# Fitting a minibinder to ferrous iron transport protein A

The site on ferrous iron transport protein A, from Gammaproteobacteria, poses a mixed chemical problem. A strand offers backbone groups for hydrogen bonding, leucines lie alongside it, and arginines and glutamates surround both. A binder has to cover the greasy surface without leaving polar groups buried and unpaired.

Target sequence: MPAAVSLNQLPKGAWAVVRRLAGGSELASRLAGLGLVVGARLVVLQNAGHGPMLVNVRDTRIALGRGEATKVLVEEAAP

Starting 92-residue minibinder: MNENELSEEELKIIEKMFDILEEEEEKEDPEERKKVVKERLIEFLKKDYGRSYELKEKEDSFTILFPLSKKDIAYLIFGLESDNSLIAIIKR

The predicted pose of the binder on its target:
């Protein structure tokens, strides 16, 4: 069974499902308002290994700093 | 091309704003860090980008709204409680 990994580890083009939000309740609440909740599917649009990560969740493109990205735990999924 | 991707220009703008946040991470005083990040983000928008913006401030956070392109609006949210988090939301 694949373990959840931090979002910042996934490359551009990877699809994933959110498994846990490890940050504080305020961060989790902000992300939930954008559709980044447990069970949500996302695709990585940009991950250069530095700078912000860009992801797409439904109709929303979200850029997260590296610190925030580490707090989003995901399971890689098929497209 | 890819409908969900940002253009190179759009991505560069977003990256610069996150660079500003990273450059100020060393400040120990959260209020000074918030102030300087806010000032630098606004200066970038005014001088280097040349576009209007809207600023909304709360005690522990601020939000800057600006047009990223003709069809996309960026909402930059800076919050002190979220480990100096910056979140950019790009909507049509």
């Amino acid at each position: 069974m694949p373990a959840a990994v931090s979002l910042n580890q996934l490359p551009k083009g990877a699809w994933a499902v959110v498994r846990r939000l490890a940050g504080g309740s305020e961060l989790a609440s902000r992300l939930a308002g954008l559709g980044l909740v447990v069970g949500a599917r996302l695709v990585v649009l940009q991950n250069a290994g530095h700078g912000p990560m860009l992801v797409n969740v439904r109709d929303t493109r979200i850029a997260l700093g590296r610190g925030e990205a580490t707090k989003v735990l995901v399971e890689e999924a098929a497209p | 091309m890819n409908e969900n991707e940002l253009s190179e220009e759009e991505l560069k703008i977003i990256e610069k704003m996150f660079d500003i946040l990273e450059e100020e991470e060393e400040k120990e005083d959260p209020e000074e860090r918030k102030k300087v990040v806010k000032e630098r983000l606004i200066e970038f928008l005014k001088k280097d980008y040349g576009r209007s913006y809207e600023l909304k401030e709360k005690e522990d956070s601020f939000t800057i709204l600006f047009p990223l392109s003709k069809k996309d609006i960026a909402y930059l949210i800076f919050g002190l409680e979220s480990d100096n988090s910056l979140i950019a939301i790009i909507k049509r």

All structures and binding effects here are computed, and however reasonable they look, none has been measured. Each step changes the parent, the best binder so far.

## 1. Positions 4 and 89

With leucine in place of Asn4 and tyrosine in place of Ile89, the binder performs on a par with the parent in silico. Leu4 lies against target Leu45 and Asn56, just as the asparagine does. Tyr89 keeps the contact with target Leu34 and also reaches Thr60. The extra contact brings no evident benefit, and neither change is kept.

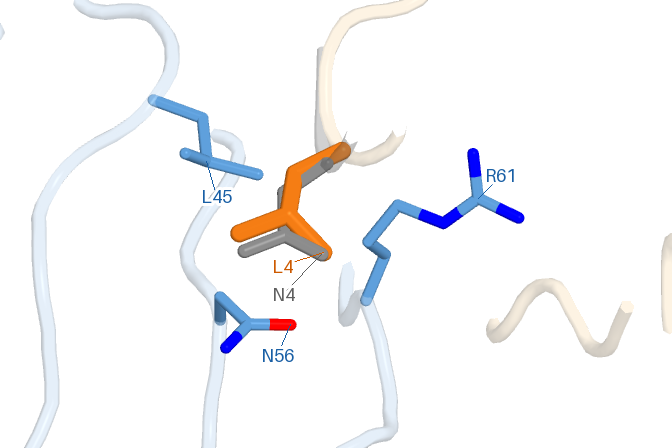
Leucine in place of Asn4 beside target Leu45, Asn56 and Arg61, with the old side chain gray, the new one orange and target residues blue. Throughout, dashed lines are the polar contacts of just the one model drawn; a bond that most other predictions lack is treated as absent in the text.

## 2. Positions 14 and 22

Valine in place of Ile14, with arginine in place of Glu22, makes no real difference in silico. In the binder's first helix, either residue at 14 only grazes target Pro52 and Ala63, while Arg22 loses a faint contact with target Gly51. Both positions seem too peripheral to matter much, so the parent stands.

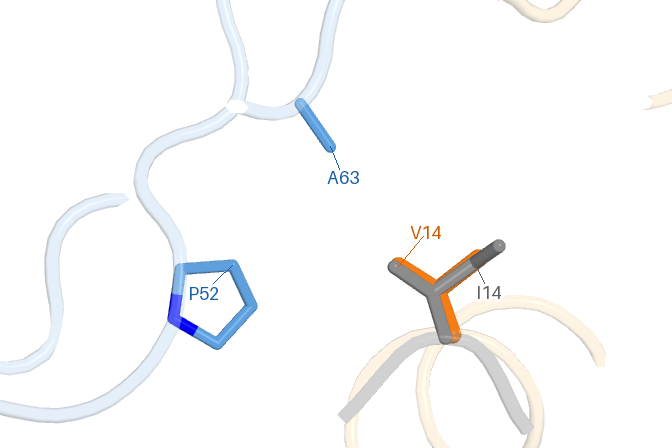
Valine in place of Ile14, with target Pro52 and Ala63.

## 3. Positions 3 and 81

Aspartate in place of both Glu3 and Glu81 leaves the design level with the parent in silico. The backbone of Asp3 hydrogen-bonds to target Arg61. The shorter Asp81 escapes a close approach to the like charge of target Glu26 and bonds to the backbone of target Leu27. These loop bonds may merely replace bonds to water, and the changes are dropped.

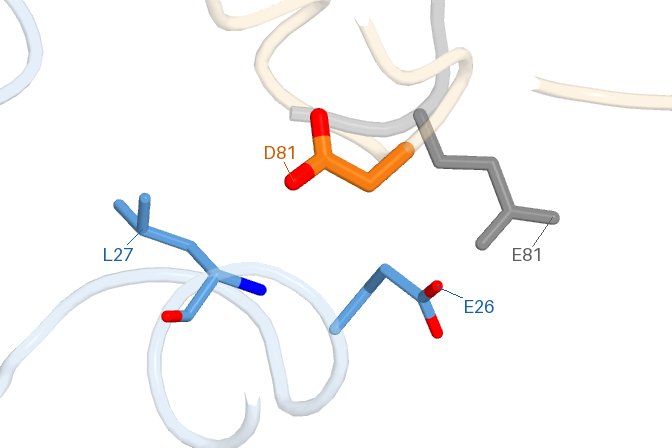
Aspartate in place of Glu81, with target Glu26 and Leu27.

## 4. Position 81

Lysine in place of Glu81 also ties with the parent in silico. It still rests on target Glu26, without the like charge but without a salt bridge either, and binder Ser85 gains a hydrogen bond to target Arg30. Since neither shortening nor reversing the charge helps, the repulsion is probably mild. Glu81 stays.

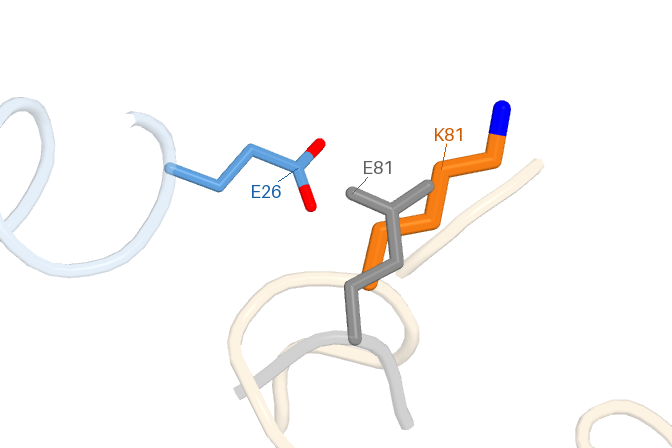
Lysine in place of Glu81, with target Glu26.

## 5. Positions 63 and 88

With glutamate in place of Thr63 and glycine in place of Ala88, the binder outperforms the parent in silico. Glu63 forms a salt bridge with target Arg30, where the threonine has no steady contact. Gly88 gives up the alanine's backbone pairing with target Ala63 and only brushes Leu34 and Arg61.

The pose shifts. Binder Ile87 leaves target Arg30, and binder Leu86 settles onto target Leu31 and Leu64. Glycine is a poor strand former and may let the binder's last strand slip into a better fit, although the two changes cannot be separated here. Both are carried forward.

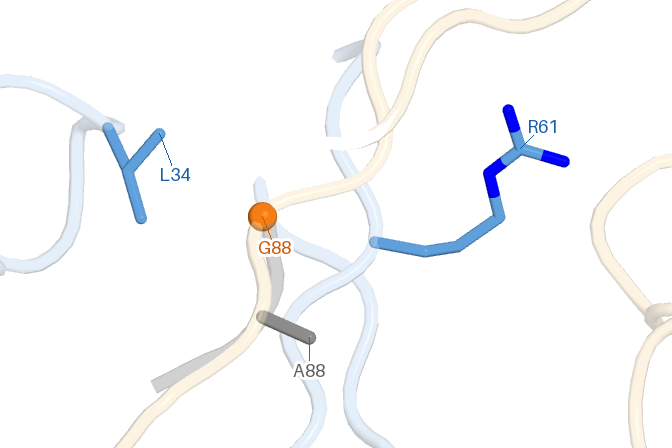
Glycine in place of Ala88, with target Leu34 and Arg61 and the old binder laid onto the new pose.

## 6. Positions 85 and 90

Asparagine in place of Ser85 and lysine in place of Ile90 together match the parent in silico. Asn85 preserves a backbone hydrogen bond to target Glu68. Where the isoleucine hardly meets the target, Lys90 makes a salt bridge with target Asp59 and a hydrogen bond to Thr60. The bridge from binder Glu63 to target Arg30 disappears, however, so gains and losses may cancel. The parent is retained.

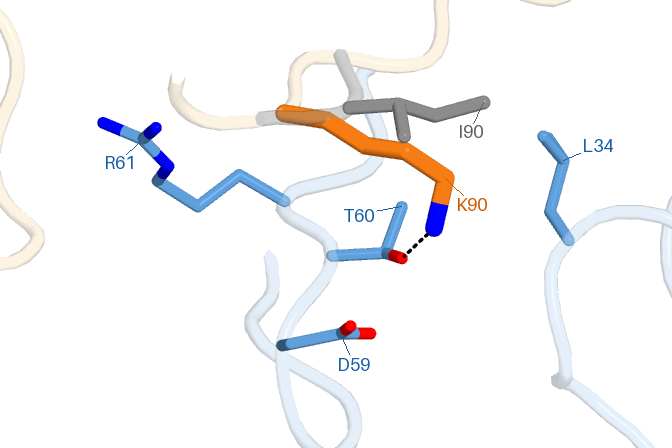
Lysine in place of Ile90, with target Leu34, Asp59, Thr60 and Arg61.

## 7. Position 2

Leucine in place of Asn2 outperforms the parent in silico. The asparagine has no lasting partner, whereas leucine lies across target Lys12, Gly13 and Leu45. Covering this patch with a nonpolar side chain plausibly anchors the binder's N-terminal loop. The backbone of binder Asn4 also bonds to target Arg61, and binder Leu86 reaches target Leu34. The gain comes despite loss of the salt bridge to target Arg30, and Leu2 joins the parent.

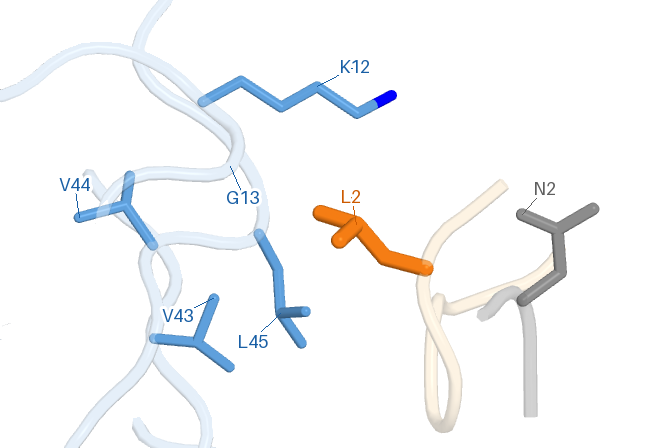
Leucine in place of Asn2, with target Lys12, Gly13, Val43, Val44 and Leu45.

## 8. Positions 2 and 85

Asparagine in place of Leu2, combined with proline in place of Ser85, underperforms the parent by a wide margin in silico. Position 2 lets go of target Lys12, Gly13 and Leu45, undoing the previous gain. Pro85 loses the backbone bond to target Glu68, as might be expected of a residue with no amide hydrogen. That may add to the penalty, and both changes are discarded.

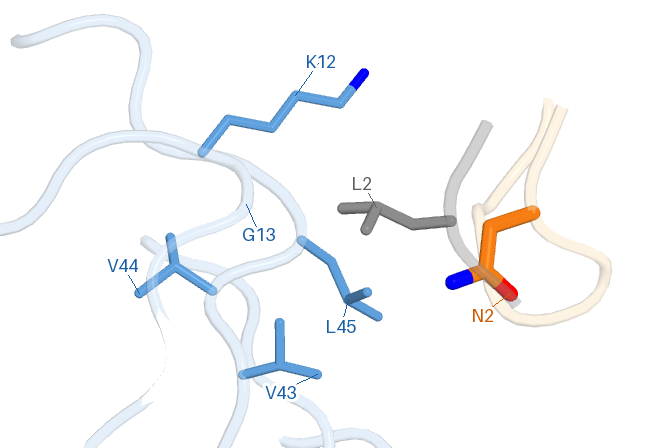
Asparagine in place of Leu2, with target Lys12, Gly13, Val43, Val44 and Leu45.

## 9. Positions 2 and 88

When asparagine in place of Leu2 comes with alanine in place of Gly88, the design underperforms in silico. The N-terminal packing is again lost, and binder Asn4 gives up its bonds to target Asn56 and Arg61. Ala88 pairs with target Ala63 once more as the pose shifts, restoring several starting contacts. Losing Leu2 could explain the result by itself, so the alanine's share is uncertain. The parent is unchanged.

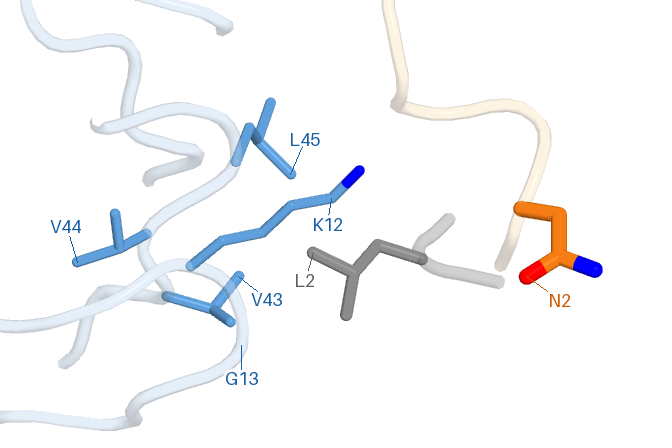
Asparagine in place of Leu2, shown against target Lys12, Gly13, Val43, Val44 and Leu45.

## 10. Positions 86 and 87

The design with proline in place of Leu86 and tyrosine in place of Ile87 underperforms the parent in silico. Pro86 makes a backbone bond with target Gly65 but abandons the leucine's contacts with Leu31, Leu34 and Leu64. Tyr87 turns onto target Arg30, Leu34 and Leu64, while backbone pairing with target Ala63 passes from binder residue 87 to Gly88. This looks like a one-residue slip of the strand, with tyrosine perhaps a poorer filling for the leucine-lined surface. Neither change survives.

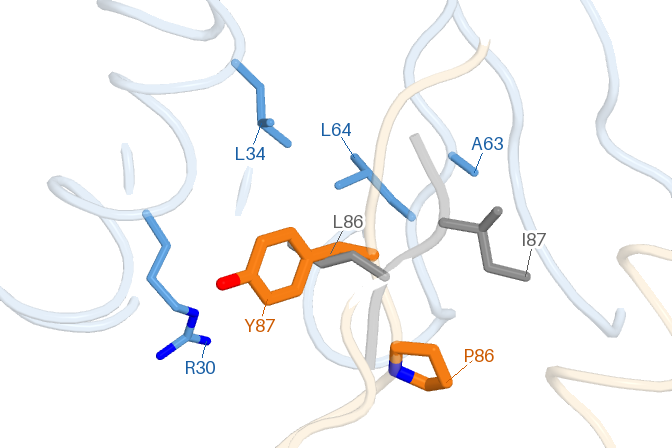
Proline in place of Leu86 and tyrosine in place of Ile87, with target Arg30, Leu34, Ala63 and Leu64 and the old binder laid onto the new pose.

## 11. Positions 4 and 84

Isoleucine in place of Asn4, with glutamine in place of Asn84, underperforms in silico. Ile4 touches target Leu45 and Asn56 but lacks the hydrogen bonds to Asn56 and Arg61, and binder Leu2 comes off its patch altogether. Gln84 keeps a backbone bond to target Glu68 while moving from Leu27 to Glu26. Displacement of Leu2 is a likely cost, though neither change can be blamed alone. Both are set aside.

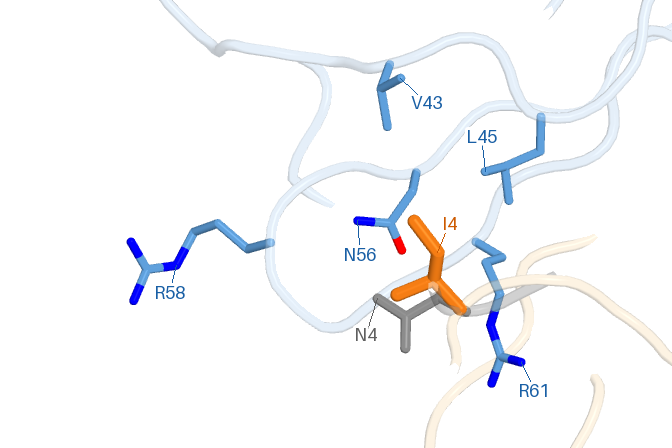
Isoleucine in place of Asn4, with target Val43, Leu45, Asn56, Arg58 and Arg61.

## 12. Positions 3 and 84

Proline in place of Glu3 and threonine in place of Asn84 give a binder that outperforms the parent in silico. The glutamate only skims target Leu45, but Pro3 sits against target Trp15 and Val43, extending the nonpolar contact beside binder Leu2 and perhaps stiffening the loop. Thr84 stays on target Leu27, though without the backbone bond to Glu68. Binder Leu86 now meets target Leu27 too, and the backbone of binder Ile89 gains a bond to target Arg61. The pair shares the credit and passes into the parent.

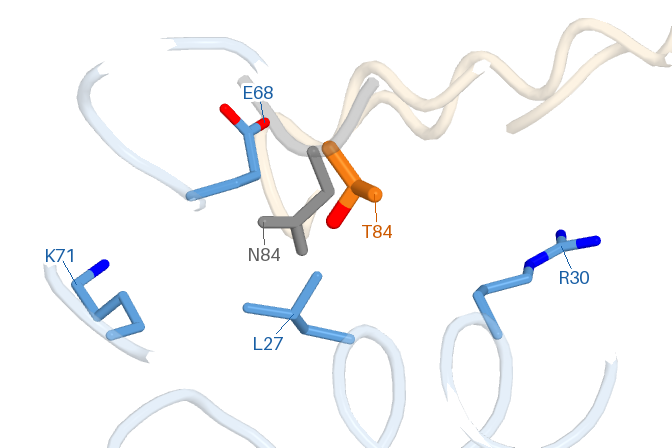
Threonine in place of Asn84, with target Leu27, Arg30, Glu68 and Lys71.

## 13. Position 89

Asparagine in place of Ile89 underperforms the parent severely in silico. The isoleucine pairs backbone to backbone with target Arg61 and lies against that residue, whereas asparagine barely reaches Thr60 and Arg61. Binder Asn4 and Leu86 also lose contacts, and a new salt bridge from binder Glu10 to target Arg61 does not compensate. A bulky, strand-favoring residue probably holds this pairing in place, which would also fit the tolerance of tyrosine in the earlier pose. Ile89 remains.

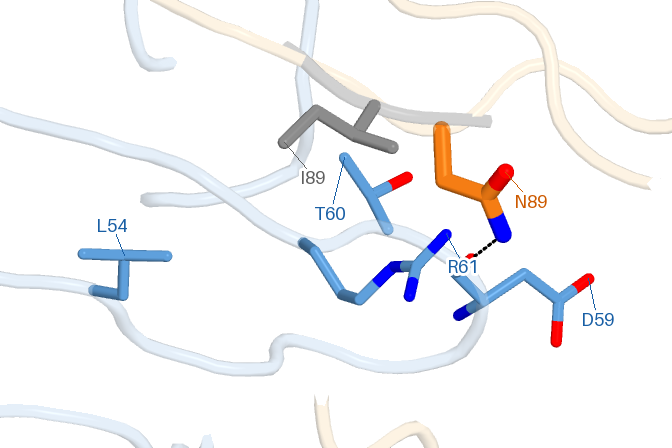
Asparagine in place of Ile89, with target Leu54, Asp59, Thr60 and Arg61.

## 14. Positions 11 and 87

With methionine in place of Leu11 and phenylalanine in place of Ile87, the binder heavily underperforms in silico. Met11 touches target Gln46 as the leucine does, and Phe87 keeps the backbone pairing with target Ala63 while adding side-chain contact. Binder Ser61 loses a bond to target Arg30, and binder Leu86 leaves target Leu27. These modest differences do not explain so large a drop. The parent holds.

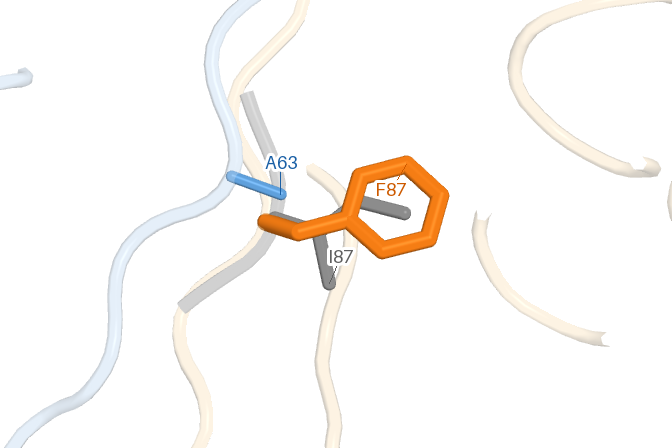
Phenylalanine in place of Ile87, with target Ala63.

## 15. Positions 85 and 91

Lysine in place of Ser85, together with proline in place of Lys91, outperforms the parent in silico. Lys85 keeps the backbone bond to target Glu68, lays its side chain along that glutamate to form a salt bridge, and adds backbone pairing with target Gly65. Pro91 rests on target Asp59, which the old lysine scarcely touches. The strand thus appears better secured at both ends, though the contributions are not separated. Both changes are adopted.

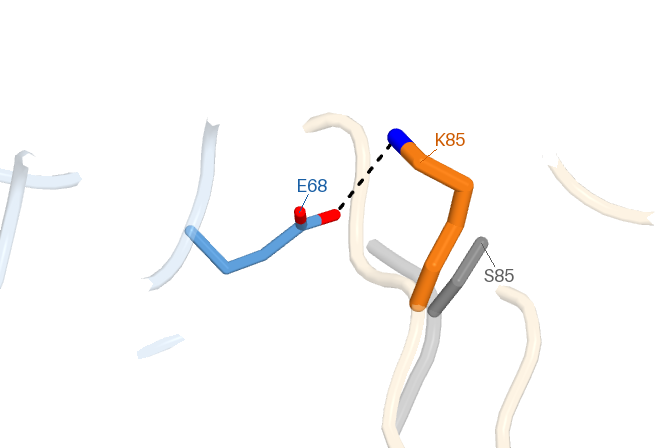
Lysine in place of Ser85, with target Glu68.

## 16. Position 4

Glycine in place of Asn4 performs about as well as the parent in silico. The side-chain bond to target Asn56 and the packing on Asn56 and Arg61 vanish, as does one bond from binder Ile89, but Gly4 keeps its backbone bond to target Arg61. The asparagine side chain therefore seems dispensable, which suggests that the loss in step 11 has another cause. The parent keeps Asn4.

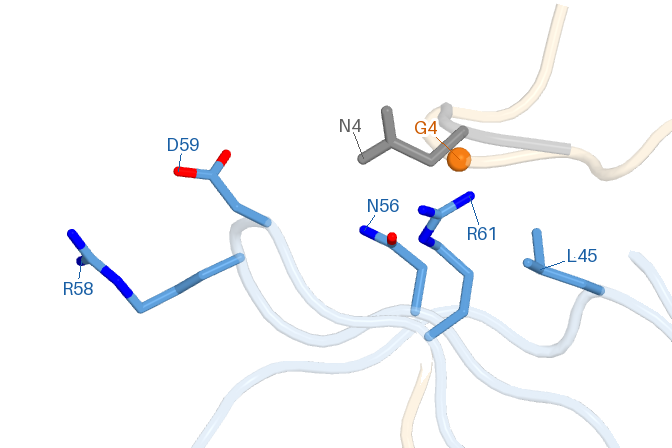
Glycine in place of Asn4, with target Leu45, Asn56, Arg58, Asp59 and Arg61.

## What this target wants

The best design comes from step 15 and carries Leu2, Pro3, Glu63, Thr84, Lys85, Gly88 and Pro91. It far outperforms the starting binder in silico, with a confidently predicted interface.

Final sequence: MLPNELSEEELKIIEKMFDILEEEEEKEDPEERKKVVKERLIEFLKKDYGRSYELKEKEDSFEILFPLSKKDIAYLIFGLESDTKLIGIIPR

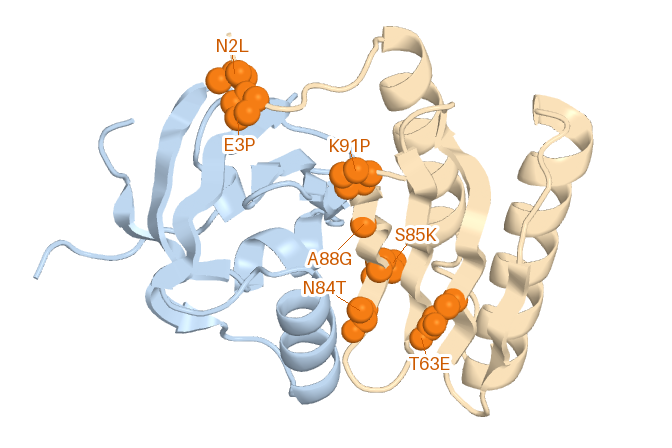
The whole final complex, with the target pale blue, the binder pale orange and side chains that differ from the start as orange spheres.

The predictions favor a binder strand paired along the target's backbone, with binder Lys85, Ile87 and Ile89 opposite target Gly65, Ala63 and Arg61. They favor a bulky, strand-forming residue at 89 and a leucine at 86 to meet target Leu27, Leu31 and Leu64. Gly88 accompanies this alignment. Binder Phe18, never varied, covers target Pro52 and Ala63 through Gly65.

At the binder's N-terminus, the clearest modelled gain is leucine at 2 over target Lys12, Gly13 and Leu45, with Pro3 on target Trp15 and Val43 as a plausible extension. Among charges, the favored design sets Lys85 against target Glu68 and Glu63 against target Arg30, although each arrives with a second change, and a new salt bridge alone guarantees nothing.

The predictions argue against asparagine at binder position 2 or 89. More tentatively, since these come only in pairs, they disfavor proline at 85 or 86, aromatic rings at 87, and changes that dislodge Leu2. Adjusting the peripheral charges at 22 and 81 brings no predicted benefit.